# Designing a nanobody against a DUF3887 domain-containing protein

The target is a DUF3887 domain-containing protein from Tissierellia bacterium.

Target sequence: MRVILLLVLVIFTSCATQNPQNMCMEVVENYYDSLITQDLETQMDILEPFGLDKDSYRDVFLSHVLGGELHEIKIEHEDELLIMVKLDFTLNLDEEFTDNVSFHSGENRIQRYFSFFKGEDYRLKEILNKAIY

Starting nanobody, numbered sequentially along the chain: QVQLQESGGGLVQAGGSLRLSCAASGTISNIYSMGWYRQAPGKERELVASITRGGTTKYADSVKGRFTISRDNAKNTVYLQMNSLKPEDTAVYYCAVFKPNYRIGGLLTAYWGQGTQVTVSS

Structure prediction before any mutation:
């Protein structure tokens, strides 16, 4: 009886890890991991809602990633419309990366806010530089 | 909502020259860079040359010394002067414009032309 109850509680707790917050956190974790390993396919899958061109995204950005350091992933905000996940990390870009308004060659400290839209099966809606909700 | 109009492709003998042009219109106020990609049959599309608003250029190793990219900021037009053309330069050449997309943390979004065929005969 006790062992069966504990296994059932663990199973139900494991099923609870499929809750929307954990799902959104996992997407952001996968975004970070695929970024620092230059996993283009995973990057394109996560960024699919934004319609990026695979070849140009690789050439202008992903191929320049040397690595990074994860500082924090957390739920920043949740309401009836969205779940927002904060990603705080360091990104190292190679010397051939051409600087723009958002990134430069070398070390970048970056904070991003991922918004997942509840009404569209938690589709990734935006990745913003500020928490806006 | 960038519209690109390419011109200048065609057939040329090896050793010849062509000049490609691409004019950008529409929502063009925050273009970061413009450039040219090419794709030969059965190959992946590759960068040929790019130029930023500030004039910084990049070239594929295979075209350095033969191709020159330039831009006219007043016309929002990018040019590719292609000299000493080789049969290996045969491809469809695509104009590309890169703008920051602030809905995805400032990652660059590419806008593409329809492509223009360049054929270099031996």
């Amino acid at each position: 009886m006790r062992v069966i109850l504990l296994l059932v509680l663990v199973i139900f707790t494991s099923c609870a890890t499929q809750n929307p917050q954990n799902m959104c956190m996992e997407v952001v974790e996968n975004y970070y991991d695929s970024l620092i390993t230059q996993d283009l396919e995973t990057q394109m899958d996560i960024l699919e809602p934004f319609g990026l061109d695979k070849d140009s995204y690789r050439d202008v950005f992903l191929s320049h990633v040397l690595g990074g350091e994860l500082h924090e992933i957390k739920i920043e905000h949740e309401d009836e419309l969205l779940i927002m996940v904060k990603l705080d990390f360091t990104l190292n870009l190679d010397e051939e990366f051409t600087d723009n308004v958002s990134f430069h060659s070398g070390e970048n400290r970056i904070q991003r806010y991922f918004s997942f839209f509840k009404g569209e099966d938690y589709r990734l809606k935006e990745i913003l530089n500020k928490a806006i909700y | 909502q960038v519209q690109l109009q390419e011109s200048g492709g065609g057939l040329v003998q090896a050793g010849g020259s062509l000049r490609l042009s691409c004019a950008a219109s529409g929502t063009i106020s925050n273009i970061y860079s413009m450039g040219w990609y090419r794709q030969a049959p059965g190959k992946e599309r590759e960068l040929v040359a790019s130029i930023t608003r500030g004039g910084t250029t990049k070239y594929a190793d295979s075209v350095k010394g033969r191709f020159t990219i330039s831009r006219d900021n007043a016309k929002n037009t990018v040019y590719l002067q292609m000299n000493s053309l080789k049969p290996e330069d045969t491809a469809v050449y695509y104009c590309a414009v890169f703008k920051p997309n602030y809905r995805i943390g400032g990652l660059l979004t590419a806008y593409w032309g329809q492509g223009t065929q360049v054929t270099v005969s031996s």

All structures and binding changes described here come from computer predictions rather than measurements.

## R103V

Problem: In the binder's CDR3, R103 forms a salt bridge with target E126 and hydrogen bonds to the backbone of K125 and I127. What happens when it becomes valine?

Solution: R103V is predicted to impair binding severely, and no reliable bound arrangement emerges. A short, uncharged side chain probably cannot replace arginine's reach along this target strand.

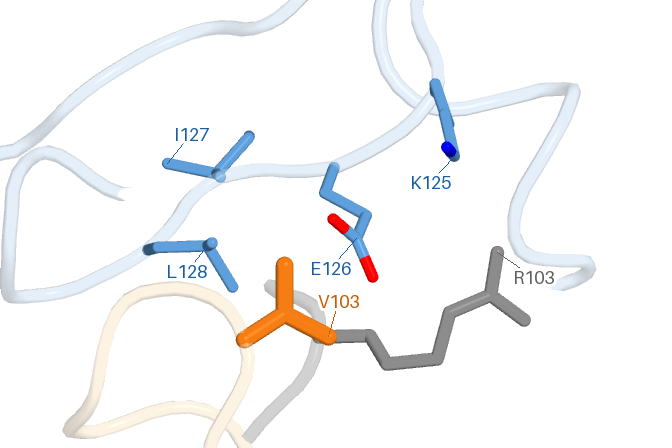
R103V overlaid on the earlier design's pose near target K125, E126 and I127, with the old side chain gray, the new one orange and target residues blue. The close-ups each come from a single predicted structure, whose polar contacts are dashed; the text goes by what most predictions agree on, which may be fewer bonds.

## Y32N

Problem: Binder Y32 in CDR1 lies against target loop residues T98, D99 and N100, hydrogen bonding to the backbone of T98 and D99. How does the smaller asparagine compare?

Solution: The calculation strongly favors Y32N, making this the best design so far. N32 only grazes target N100 and V101. Lost contacts do not explain a gain, but the tyrosine ring may have crowded the loop.

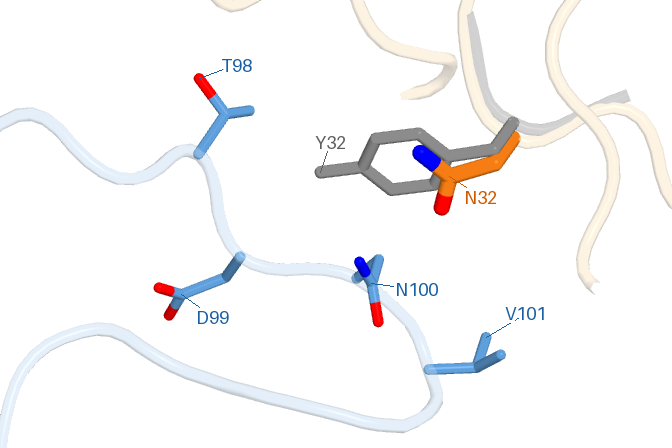
Y32N beside target T98, D99, N100 and V101.

## N32V

Problem: Binder N32 just brushes target N100 and V101. Does a nonpolar valine change anything?

Solution: The design ranks about the same, so N32 stays. V32 rests against target N100, and binder T52 picks up contact with T98. Modest size seems to matter more than polarity here.

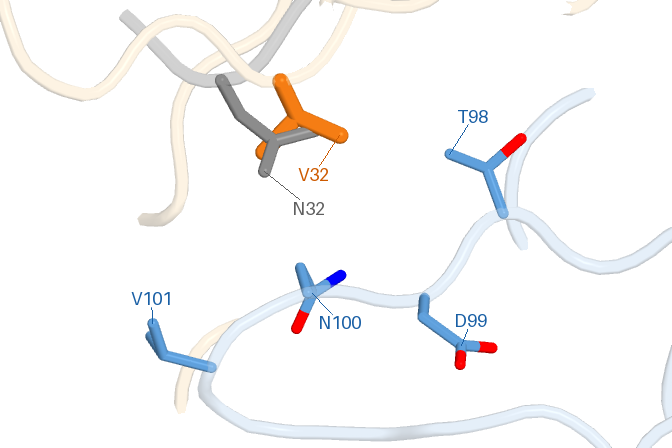
N32V beside target loop residues T98 to V101.

## L108I

Problem: Binder L108 in CDR3 sits against V60 on a target helix. Can its isomer isoleucine do the same job?

Solution: L108I ranks far lower. I108 still touches V60 and adds target N100, while binder F98 loses contact with target S56. Branching closer to the backbone probably alters the fit.

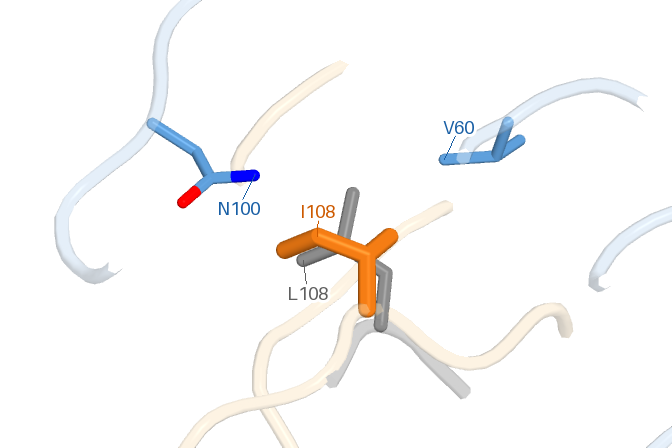
L108I with target V60 and N100.

## L108Y

Problem: Tyrosine offers both a ring and a hydroxyl. How does it fare in place of binder L108, next to target V60?

Solution: L108Y is predicted to diminish binding sharply. Y108 keeps the V60 contact and both touches and hydrogen bonds to target N100. The extra bond apparently cannot make up for losing leucine's shape.

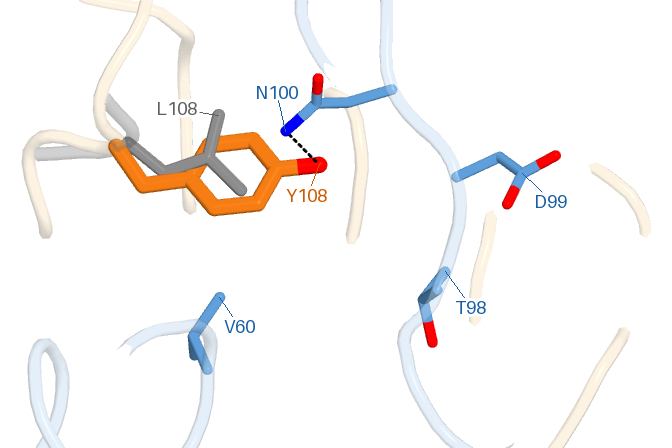
L108Y near target V60, T98, D99 and N100.

## G105Q

Problem: The backbone of binder G105 in CDR3 hydrogen bonds to target R112 and the backbone of I127. What does adding a glutamine side chain do?

Solution: This design greatly underperforms in silico. Q105 keeps those bonds and meets target R112, L128 and N129, but binder L107 loses target F103, L108 loses V60, and K58 loses its bond to E96. Making room for the side chain seems to shift CDR3.

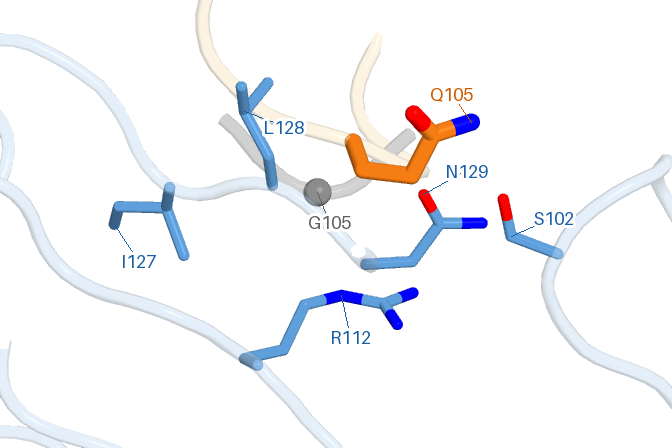
G105Q among target S102, R112, I127, L128 and N129.

## G105P

Problem: Binder G105 reaches target R112 and I127 through its backbone alone. What if proline makes that backbone rigid?

Solution: G105P is strongly disfavored by the calculation, which finds no dependable pose. Proline lacks an amide hydrogen and restricts backbone angles, and either could disrupt pairing with the target strand.

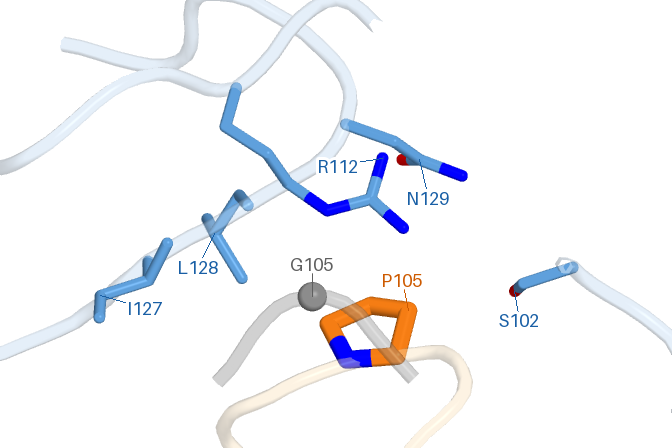
G105P with target S102, R112, I127, L128 and N129.

## K58T

Problem: Binder K58 in CDR2 hydrogen bonds to target T98 and the backbone of E96. Can threonine, also polar, stand in?

Solution: The design ranks far lower. T58 makes no consistent contact with the target, although binder L108 now touches N100. Lysine's length is probably needed to reach this loop.

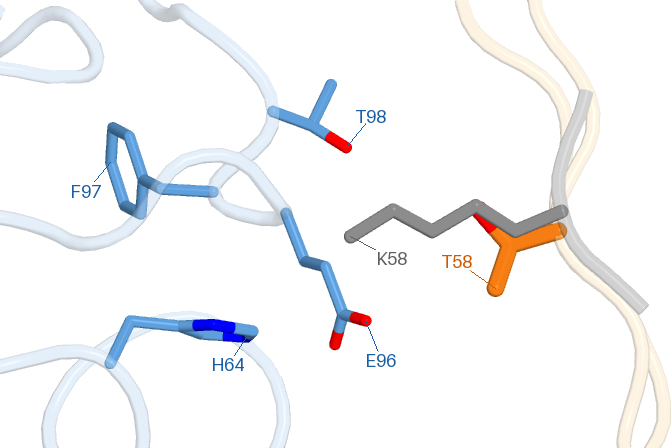
K58T near target H64, E96, F97 and T98.

## R103K

Problem: In the best design so far, binder R103 pairs backbone to backbone with target I127. How does lysine compare?

Solution: Predicted binding is essentially unchanged, and R103 is kept. K103 preserves the bond to I127. Together with the valine result, this suggests that length, positive charge or both matter more than arginine's particular tip.

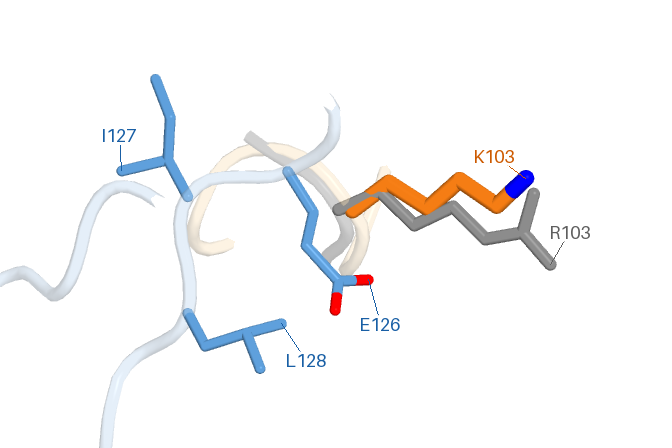
R103K alongside target E126, I127 and L128.

## F98W

Problem: Binder F98 in CDR3 lies against target helix residues S56 and V60. What does the larger tryptophan ring bring?

Solution: F98W is predicted to boost binding greatly and joins Y32N in the best design so far. W98 keeps the V60 contact and hydrogen bonds to S56, plausibly through its ring NH.

The framework's contacts change too. Binder Y37 gains contact with target D59, R45 forms a salt bridge with D55, and E44 no longer sits near the like charge of D55, though W112 leaves S56. These shifts may share in the gain.

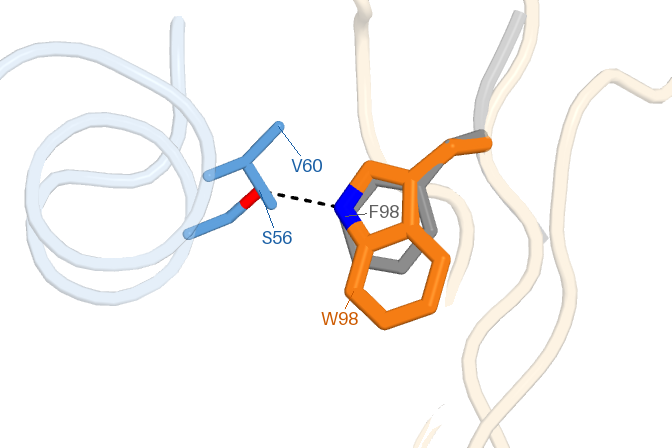
F98W against target S56 and V60.

## G105Y

Problem: The backbone of binder G105 now hydrogen bonds to target S102 as well as R112 and I127. How does tyrosine fare here?

Solution: G105Y ranks lower. Its ring meets target S102, R112, L128 and N129, but the backbone bond to S102 disappears. As with glutamine, binder L107 and L108 lose target F103 and V60, suggesting a displaced CDR3.

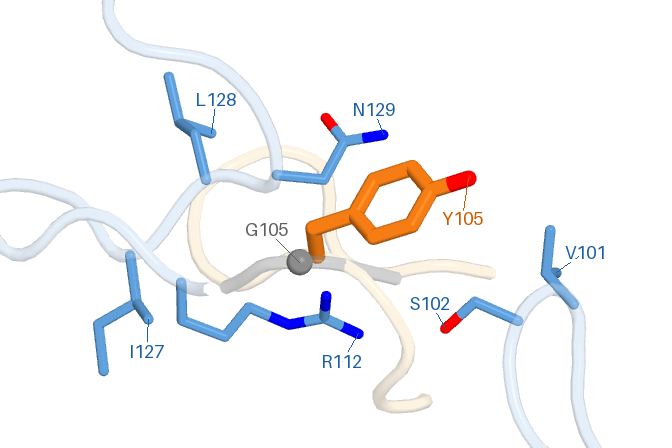
G105Y among target V101, S102, R112, I127, L128 and N129.

## L107Y

Problem: Binder L107 in CDR3 nestles against target F61 and F103. Does an aromatic side chain suit these aromatic neighbors?

Solution: The calculation disfavors L107Y. Y107 retains both contacts, adds target Y57 and hydrogen bonds to Y31. The contacts do not explain the drop, though the pocket may fit leucine more comfortably than a rigid, polar-tipped ring.

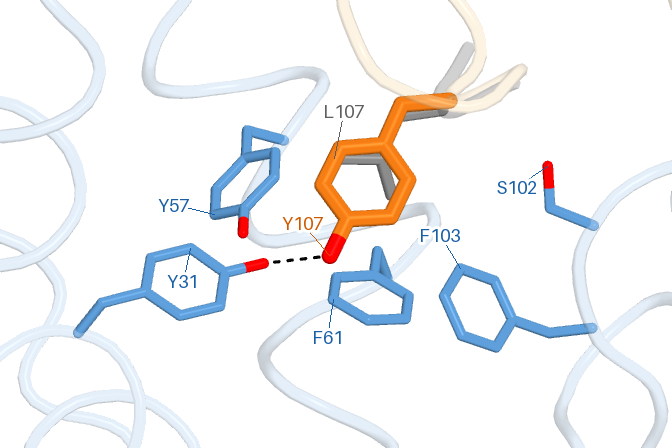
L107Y with target Y31, Y57, F61, S102 and F103.

## L107A

Problem: What happens if binder L107, the partner of target F61 and F103, is trimmed to alanine?

Solution: L107A is predicted to impair binding markedly. A107 loses both aromatic partners and only skims target S102, probably leaving the hydrophobic pocket unfilled.

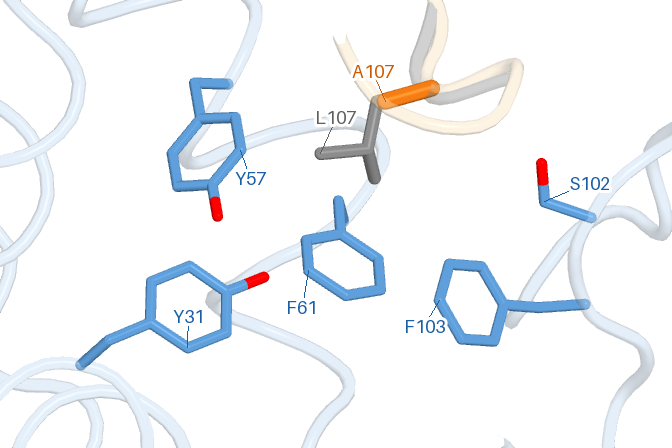
L107A near target Y31, Y57, F61, S102 and F103.

## G106K

Problem: Binder G106 in CDR3 hydrogen bonds through its backbone to target S102. What is the effect of a long, charged lysine?

Solution: The design underperforms badly in silico. K106 keeps that bond and touches target V101, but binder G105 loses its bond to R112, L108 loses V60, and L47 loses D59. The side chain seems to unsettle the wider interface.

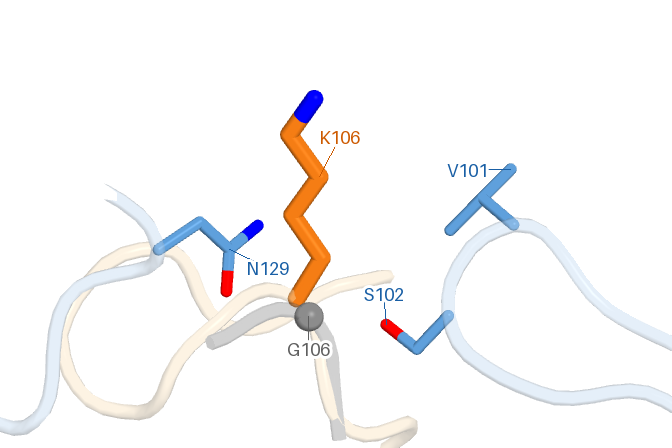
G106K beside target V101, S102 and N129.

## G106T

Problem: Threonine has a compact side chain with a hydroxyl. How does it do in place of binder G106, whose backbone bonds to target S102?

Solution: G106T ranks lower. T106 keeps the backbone bond, adds a side-chain bond to S102 and touches target V101, while binder L47 loses D59. Glycine's compactness or flexibility may be worth more than the added bond.

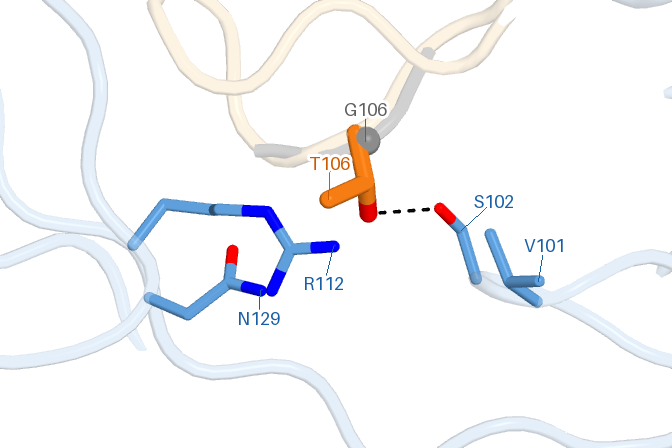
G106T near target V101, S102, R112 and N129.

## L108W

Problem: With W98 in place, binder L108 still contacts target V60. How does tryptophan fare at this position?

Solution: Predicted binding diminishes steeply. W108 leaves V60 for target T98 and N100, and binder L47 loses D59. Isoleucine, tyrosine and tryptophan all reach toward N100, suggesting that leucine's particular shape is what fits beside the helix.

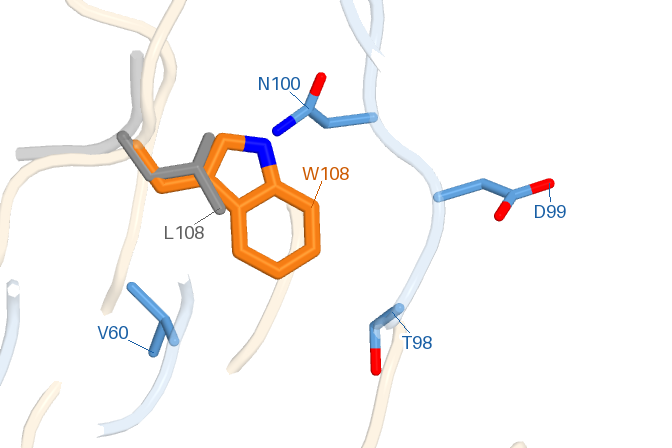
L108W with target V60, T98, D99 and N100.

## G106L

Problem: Binder G106 bonds to target S102, next to the nonpolar V101. What does leucine do here?

Solution: G106L is disfavored by the calculation. L106 touches V101 and keeps the S102 bond, so its contacts offer no clear cause. Since charged, polar and nonpolar replacements all rank lower, the loop may need a backbone shape that glycine adopts most easily.

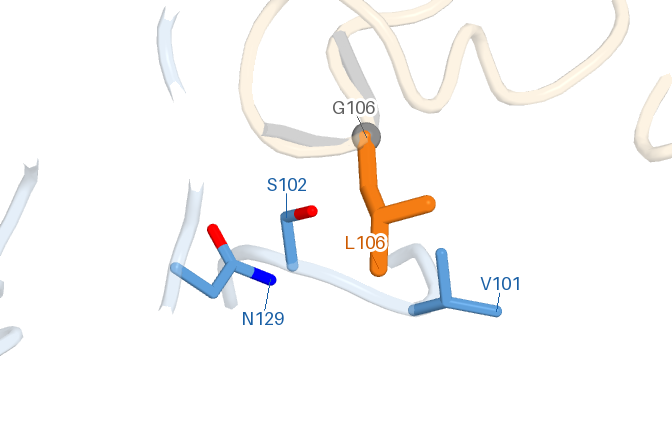
G106L beside target V101, S102 and N129.

## G105A

Problem: Alanine adds just a methyl group to binder G105, whose backbone bonds to target S102, R112 and I127. What is the result?

Solution: G105A is predicted to impair binding. A105 touches target R112, L128 and N129 but loses the S102 bond. Binder P100, L107 and L108 also lose target V101, F103 and V60, respectively. Even a methyl appears enough to shift CDR3.

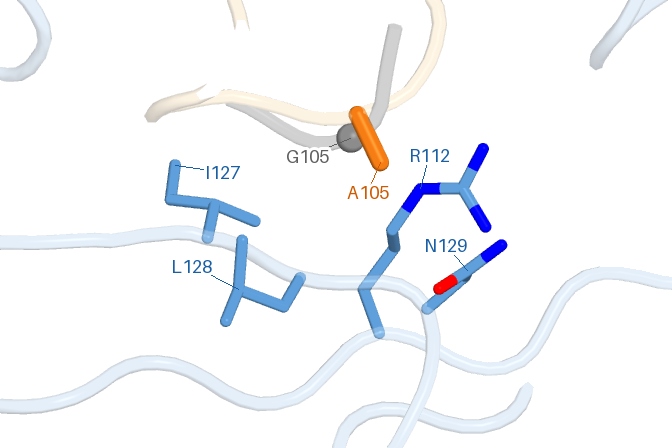
G105A near target R112, I127, L128 and N129.

## What this target wants from a binder

The best design overall carries Y32N+F98W. It ranks far higher than the starting nanobody, and its interface is predicted with confidence.

Final sequence: QVQLQESGGGLVQAGGSLRLSCAASGTISNINSMGWYRQAPGKERELVASITRGGTTKYADSVKGRFTISRDNAKNTVYLQMNSLKPEDTAVYYCAVWKPNYRIGGLLTAYWGQGTQVTVSS

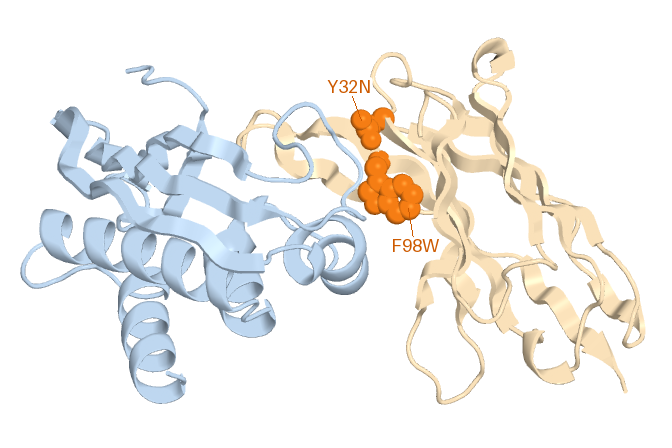
The final complex, with the target pale blue, the binder pale orange and the side chains of Y32N+F98W as orange spheres.

The predictions favor a CDR3 that lies closely along the target strand at I127. That means a long, positive residue at binder position 103, either arginine or lysine, and glycine at both 105 and 106, where the backbone makes the hydrogen bonds.

For hydrophobic contact, they favor leucine at binder 107 against target F61 and F103, leucine at 108 against V60, and tryptophan at 98, which both touches V60 and bonds to S56. Beside target loop residues E96 to V101, they favor the long lysine at binder 58 and a modest side chain, asparagine or valine, at 32.

The final model also places binder I104 against target F50 and L52, with framework Y37, R45, L47 and W112 along the acidic stretch of D53, D55 and D59. No mutation tests these positions.

The predictions argue against tyrosine at binder 32, shortening the side chain at 58, valine at 103, adding side chains at 105 or 106, and changing the size or shape of either leucine at 107 and 108. On this target, extra contacts often come with weaker predicted binding, so the fit of the whole CDR3 appears to be the better guide.